# Side-chain choices in a minibinder for a DUF7674 protein

A phenylalanine sits on a helix of the target, a DUF7674 domain-containing protein from Weeksellaceae, in a patch that mixes charged, polar and nonpolar side chains. The binder is a minibinder of 93 residues.

Target sequence: MNYLQAVQEITEVVPDFENEVKNITIQNSYSIIRTFTDRIKNMIRQNDRNLLFRSLQKMDKIYTDGDPVLKNAIENTFICSLDNCTVFCSKEYRKMIFSHISDNLRNTYSRQIYSHGI

Starting binder: SLELQRRLKEVARRLRDVLVKHSKSEHIKGKAREVFDYFEGFEEGSPEYERAGKEAVKKLLQLVRHHLGKNPEAMRLAREAMEDNGVTEAMVN

Co-folded model of the target and the binder:
Amino acid sequence: MNYLQAVQEITEVVPDFENEVKNITIQNSYSIIRTFTDRIKNMIRQNDRNLLFRSLQKMDKIYTDGDPVLKNAIENTFICSLDNCTVFCSKEYRKMIFSHISDNLRNTYSRQIYSHGI
Amino acid sequence: SLELQRRLKEVARRLRDVLVKHSKSEHIKGKAREVFDYFEGFEEGSPEYERAGKEAVKKLLQLVRHHLGKNPEAMRLAREAMEDNGVTEAMVN
Repeated sequence: MNYLQAVQEITEVVPDFENEVKNITIQNSYSIIRTFTDRIKNMIRQNDRNLLFRSLQKMDKIYTDGDPVLKNAIENTFICSLDNCTVFCSKEYRKMIFSHISDNLRNTYSRQIYSHGI
Repeated sequence: SLELQRRLKEVARRLRDVLVKHSKSEHIKGKAREVFDYFEGFEEGSPEYERAGKEAVKKLLQLVRHHLGKNPEAMRLAREAMEDNGVTEAMVN
């Protein structure tokens, strides 16, 4: 899966996503994943659980099926942002969010927290 | 209260600026920016914004103490940010 295919996958859960990315000056795997990450951050803020969990499942699919550049973009942008956002969540909500990501993404998150600290 | 929210925003902004100016780690600078930016994404005037502002101040102050605790200038600036805005640690813990 390349970043263009990832746009189609994301648009299945965020219908206006394809139109949003057309406004990005430089489209690549990092800009696409950053844009989707920003949408997920807002879903977390708004407690929009149904859309959030569908989006987390889609991010996991893109991570699993994505090319090395997409995988790297998810590891370096989404996982880092997830750590910073979930600090603001209740313990219950944080546990629920992490239960909706795959073991592979959870393991990547754990490695980053371990290497950087708090 | 809108007054408290304005004070929390100002303290969080000043603490972020201390971390960005005085940290030698681009990772910590980036973390400080993202904590502030995420808090700012809540709707101003809402109870969620006030709660997020308290958590942002708490987290940013922890980052200053952990990474800049031996920097007298950074610690002074962090203390002044809190005092100038009437925000105590008890208010954010």

Every structure and outcome here comes from computation, and none from a measurement of binding. Each mutant makes one change to the parent sequence, meaning the best binder so far, and replaces it only if predicted to bind better.

## Mutant 1: Phe42Ala

Binder Phe42 lies in a loop, with unknown contacts because the starting design has no reliable placement on the target. What does trimming it to alanine do?

Prediction: The change is predicted to weaken binding and is dropped. The mutant cannot be placed reliably either, so contacts offer no explanation.

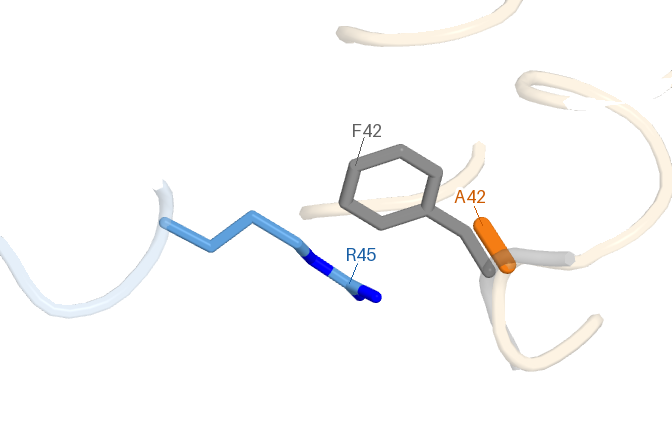
Phe42Ala near target Arg45, with the parent overlaid on the mutant's pose, the old side chain gray, the new one orange and the target's residue blue. These views use one predicted model apiece and draw its polar contacts as dashes; the text follows the consensus of the predictions, so the two can differ.

## Mutant 2: Phe42Glu

What if the same loop phenylalanine, its partners still unknown, becomes a negatively charged glutamate?

Prediction: This mutant is a poorer predicted binder, and its position remains uncertain. Together with the alanine result, this hints that a large nonpolar side chain is useful here.

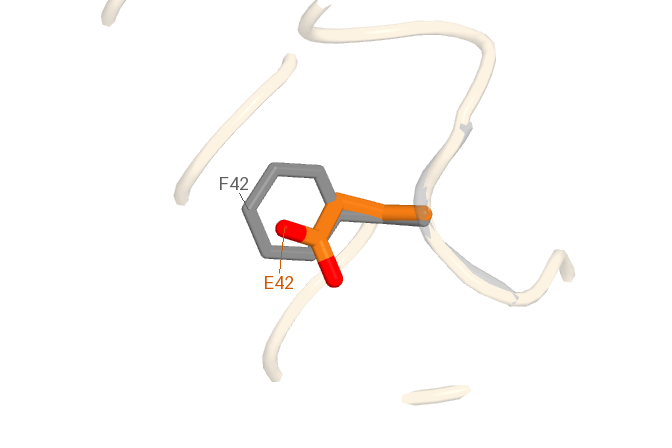
Phe42Glu, with the parent overlaid on the mutant's pose and no target residue near enough to draw.

## Mutant 3: Glu34Arg

Glu34, on the binder's second helix, also has no assignable contacts. How does reversing its charge with arginine fare?

Prediction: The mutant is predicted to bind worse, so the starting design remains the parent sequence. Charge may matter, but there is no trustworthy model of the complex to show how.

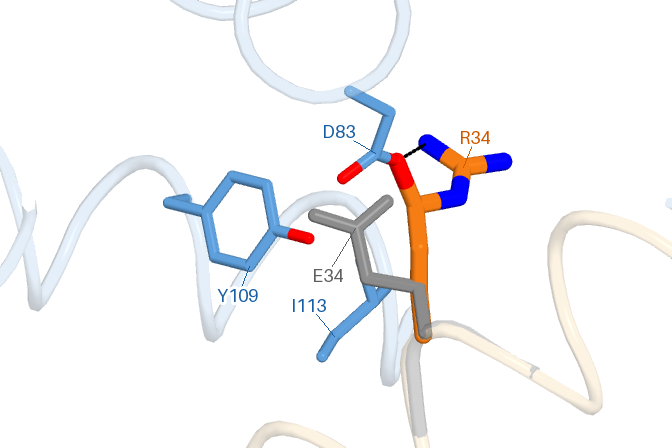
Glu34Arg near target Asp83, Tyr109 and Ile113, with the parent overlaid on the mutant's pose.

## Mutant 4: His27Phe

Binder His27 sits earlier on the second helix, without known partners. What follows from exchanging its polar ring for that of phenylalanine?

Prediction: The change is predicted to strengthen binding and is carried forward. The binder now takes a well-defined position, with Phe27 against target His116 and Ile118. A nonpolar ring probably suits these neighbours because it is easier to remove from water.

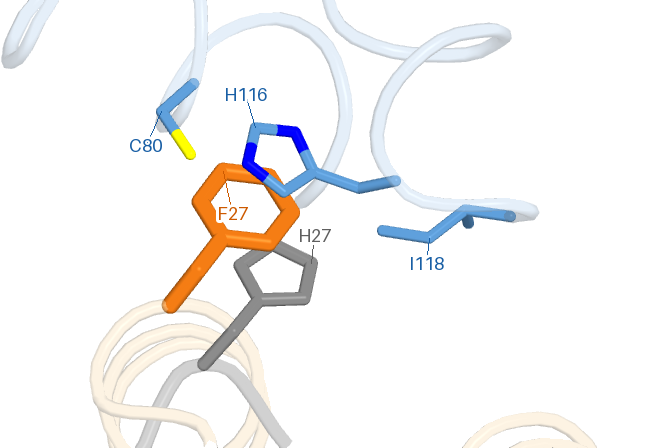
His27Phe beside target Cys80, His116 and Ile118.

## Mutant 5: Phe42Ala

In the new parent sequence, the binder's Phe42 rests against target Arg45. What does alanine do in this setting?

Prediction: It is predicted to weaken binding greatly, and the binder's placement becomes uncertain. A methyl group probably cannot reach the arginine surface that the ring covers.

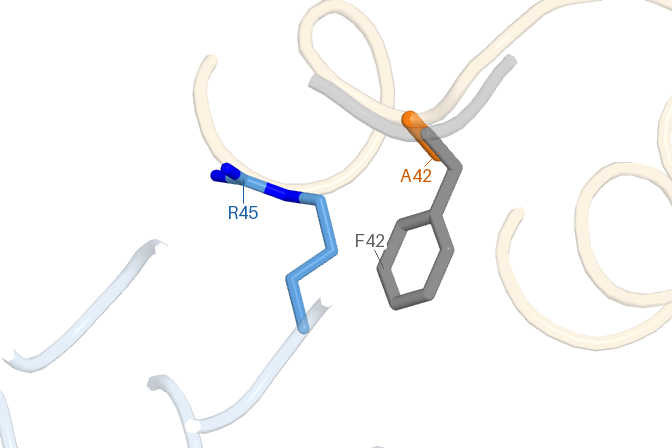
Phe42Ala near target Arg45, with the mutant overlaid on the parent's pose.

## Mutant 6: Glu34Thr

Binder Glu34 now forms a salt bridge with target Lys41 and hydrogen bonds with Ser81 and Asn84, packing against each. How does threonine compare?

Prediction: The mutant is a far poorer predicted binder, with no dependable pose. Threonine can form hydrogen bonds, but it is short and neutral, so it likely lacks the reach and charge for this polar cluster.

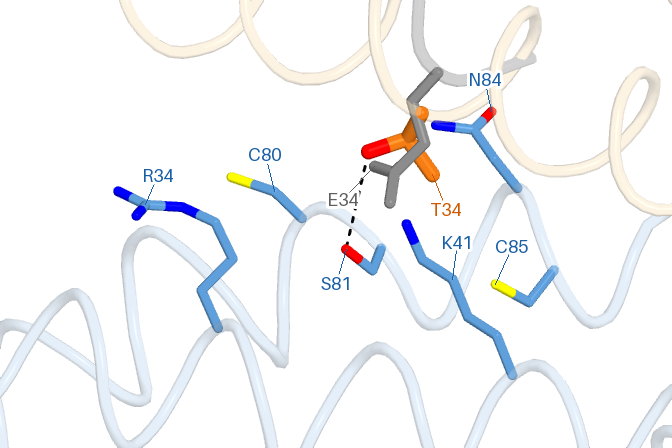
Glu34Thr among target Arg34, Lys41, Ser81 and Asn84.

## Mutant 7: Lys59Arg

Lys59, on the binder's third helix, lies against target Val87. What happens with arginine, which keeps the positive charge?

Prediction: This mutant is predicted to bind far better and becomes the parent sequence. Arg59 still touches Val87, while elsewhere binder Phe42 gains contact with target Phe88, and binder His66 with target Gly117. The local contact does not explain so large a gain, though arginine may help the whole binder sit more closely.

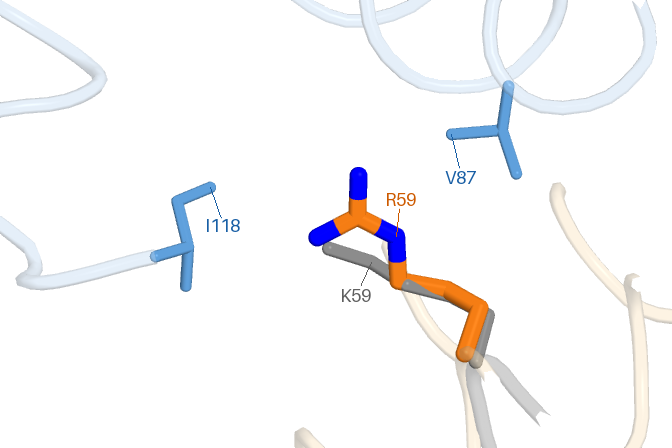
Lys59Arg beside target Val87 and Ile118.

## Mutant 8: Leu63Ile

One turn along the third helix, binder Leu63 only grazes target Ile118. What is the effect of its isomer, isoleucine?

Prediction: The result is a better predicted binder, and the change is kept. Ile63 packs against Ile118, and binder His66 now does too. Branching nearer the backbone seems to put the same nonpolar bulk where the target can meet it.

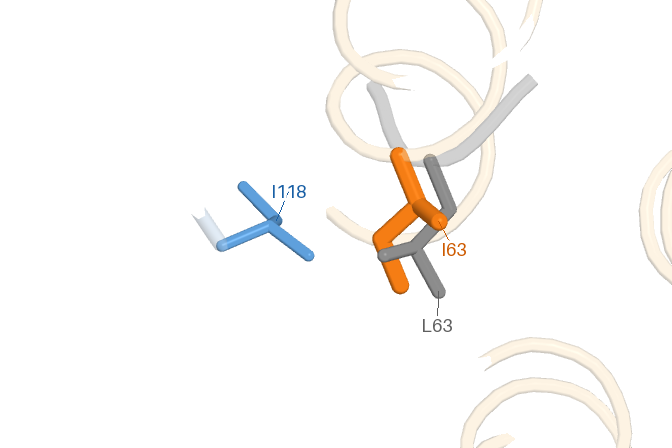
Leu63Ile beside target Ile118.

## Mutant 9: Phe39Arg

Phe39, on the binder's second helix, meets target Phe88. How does arginine fare in its place?

Prediction: The change is predicted to weaken binding sharply, leaving no reliable pose. It probably removes ring-to-ring packing and brings a charge into a nonpolar contact.

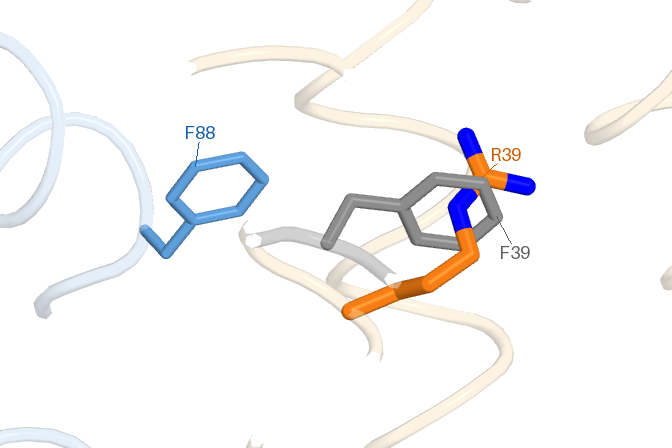
Phe39Arg near target Phe88, with the mutant overlaid on the parent's pose.

## Mutant 10: Arg59Lys

With Ile63 present, binder Arg59 forms a salt bridge with target Asp83 and touches Val87 and Ile118. What does a return to lysine do?

Prediction: The mutant is predicted to bind far worse, so Arg59 stays. Lysine keeps only the Val87 contact, and binder Phe42 loses target Phe88. Positive charge alone appears insufficient, and arginine's longer reach and flat, broad tip may let it pair and pack at once.

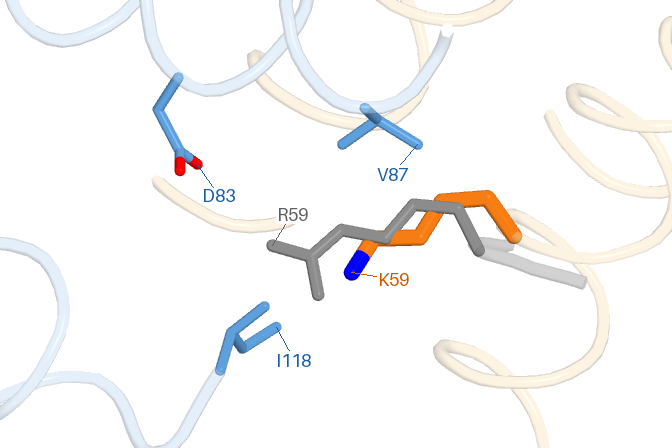
Arg59Lys beside target Asp83, Val87 and Ile118.

## Mutant 11: Glu34Gln

Binder Glu34 now makes salt bridges with target Arg34 and Lys41, besides its hydrogen bonds to Ser81 and Asn84. What about glutamine, similar in shape but neutral?

Prediction: Glutamine makes a much poorer predicted binder. It still touches Ser81 and Asn84 and hydrogen-bonds to the latter, but the salt bridges and the bond to Ser81 disappear. Binder Phe42 also parts from target Phe88. Since shape hardly changes, the negative charge is probably what counts.

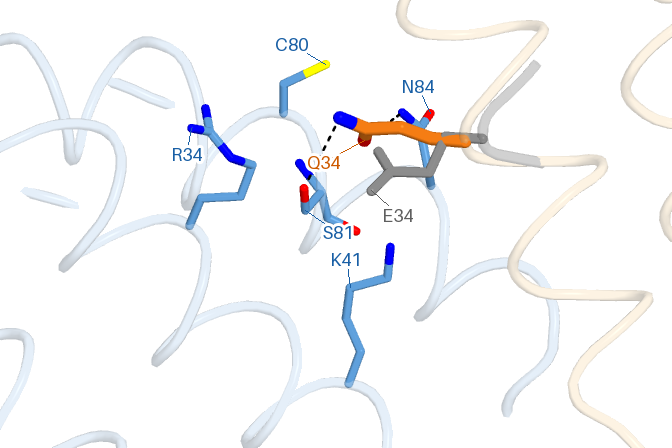
Glu34Gln among target Arg34, Lys41, Ser81 and Asn84.

## Mutant 12: Phe27Leu

In the current parent sequence, binder Phe27 lies against target Cys80 and His116. How does leucine, nonpolar but without a ring, compare?

Prediction: Leucine is predicted to weaken binding. It reaches His116 but not Cys80, which suggests that the larger ring is better able to span them.

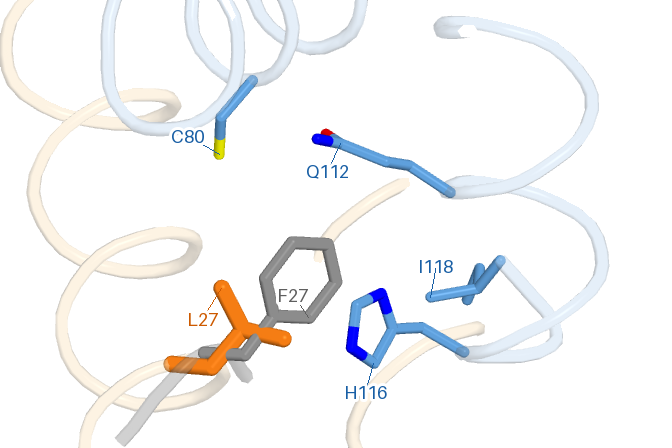
Phe27Leu near target Cys80, Gln112, His116 and Ile118.

## Mutant 13: Tyr38Met

Tyr38, on the binder's second helix, packs against target Lys41, Arg45, Cys85 and Phe88. It hydrogen-bonds to the backbone of Lys41 and Arg45, and its own backbone bonds to Arg45. What does methionine do here?

Prediction: The mutant is predicted to bind much worse and cannot be positioned with confidence. A flexible chain with no ring or hydroxyl is unlikely to reproduce tyrosine's combination of broad packing and hydrogen bonding.

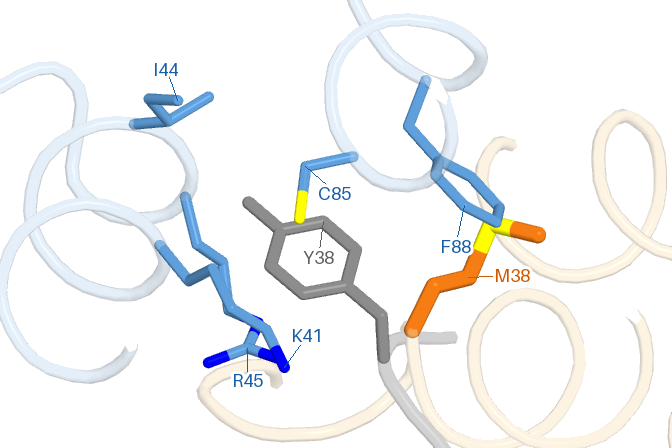
Tyr38Met among target Lys41, Ile44, Arg45, Cys85 and Phe88, with the mutant overlaid on the parent's pose.

## Mutant 14: Arg59Trp

Binder Arg59 pairs with target Asp83 and lies along Val87 and Ile118. What follows if tryptophan brings a large aromatic surface to this spot?

Prediction: A far poorer predicted binder results, with no settled placement. Tryptophan cannot form the salt bridge, and its rigid rings may fit badly where arginine can bend.

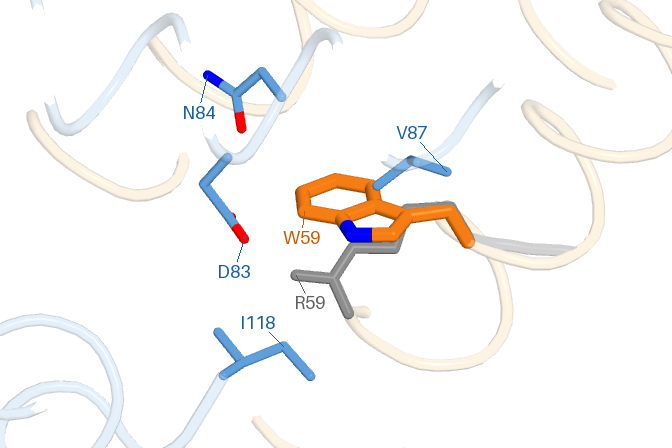
Arg59Trp near target Asp83, Asn84, Val87 and Ile118, with the mutant overlaid on the parent's pose.

## Mutant 15: Phe27Ser

What happens when binder Phe27, in contact with target Cys80 and His116, becomes a small, polar serine?

Prediction: The mutant is predicted to bind worse. Ser27 makes no lasting contact, and hydrogen bonds are lost from binder Lys31 to target Asn84 and from binder His66 to the backbone of target Gly117. The ring may therefore steady the surrounding interface as well.

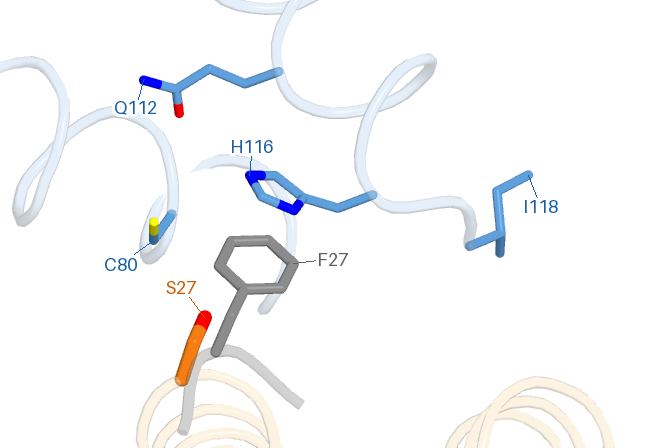
Phe27Ser near target Cys80, Gln112, His116 and Ile118.

## Mutant 16: Glu34Met

Binder Glu34 engages target Arg34, Lys41, Ser81 and Asn84. How does methionine, of comparable length but nonpolar, fare?

Prediction: It is predicted to weaken binding severely, and the pose becomes unreliable. Length without charge or strong hydrogen bonding seems of little use here, consistent with the arginine, threonine and glutamine results.

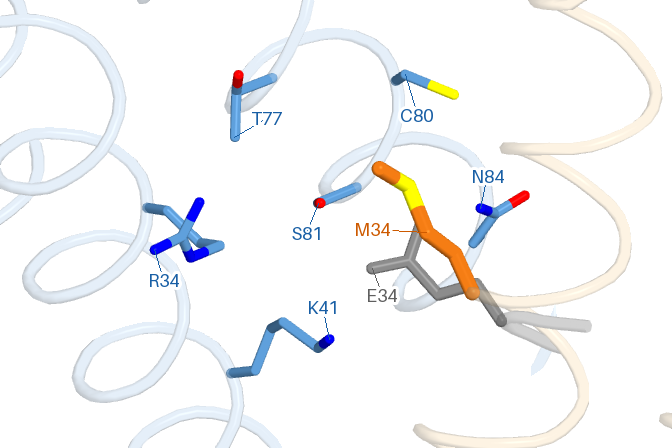
Glu34Met among target Arg34, Lys41, Ser81 and Asn84.

## Mutant 17: Gly41Tyr

Gly41, at the end of the binder's second helix, just brushes target Arg45. What does adding a tyrosine side chain do?

Prediction: This mutant is predicted to bind far worse, and its position on the target is unclear. The ring may crowd the interface, or the helix end may need glycine's backbone freedom. The contacts do not settle which.

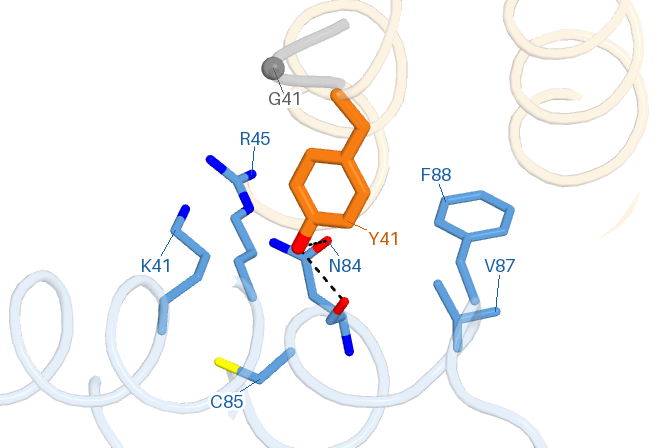
Gly41Tyr with target Lys41, Arg45, Asn84, Cys85, Val87 and Phe88.

## Mutant 18: Phe42Glu

Binder Phe42 now rests on target Arg45 and Phe88. What is the effect of glutamate, opposite in charge to that arginine?

Prediction: The change is predicted to weaken binding greatly and is dropped. No dependable pose remains. Any attraction to Arg45 apparently fails to make up for the lost ring packing, in keeping with the other changes at this position.

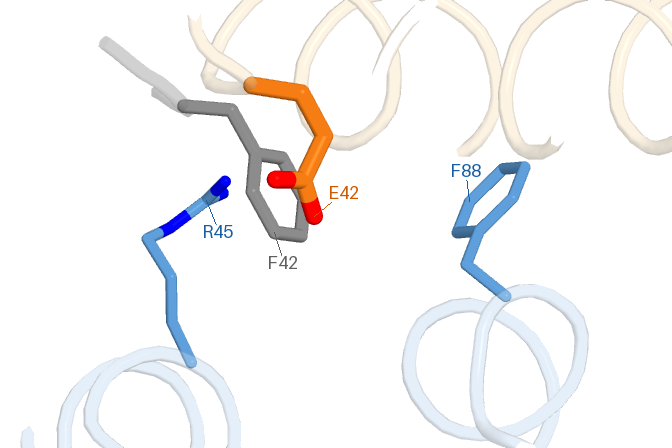
Phe42Glu beside target Arg45 and Phe88.

## The best design and what the target wants

The best design is mutant 8, which carries His27Phe, Lys59Arg and Leu63Ile. It has a confidently modelled interface and is predicted to bind far better than the start.

Final binder: SLELQRRLKEVARRLRDVLVKHSKSEFIKGKAREVFDYFEGFEEGSPEYERAGKEAVKRLLQIVRHHLGKNPEAMRLAREAMEDNGVTEAMVN

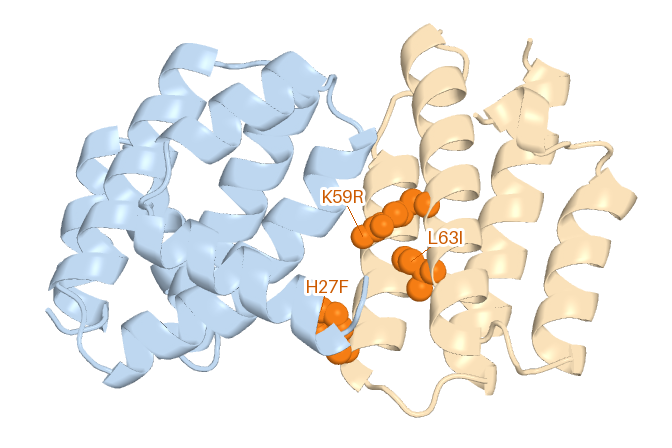
The final complex, with the target pale blue, the binder pale orange and the side chains that differ from the start as orange spheres.

The predictions favor aromatic binder residues around target Phe88: tyrosine at 38, which also hydrogen-bonds to the target backbone, and phenylalanine at 39 and 42. They favor glutamate at binder position 34, facing target Arg34 and Lys41, and arginine at 59, facing Asp83. Near the target's C-terminal residues, they prefer phenylalanine at 27 against His116 and isoleucine at 63 against Ile118. Binder Lys31, Val35, Ala52, Glu55, Ala56 and His66 also line the modelled interface, but no mutant tests them.

The predictions disfavor removing the binder's rings at 27, 38, 39 or 42, giving up the negative charge at 34, and putting a bulky tyrosine in place of Gly41. Even close substitutes, such as glutamine at 34 or lysine at 59, are predicted to weaken binding greatly.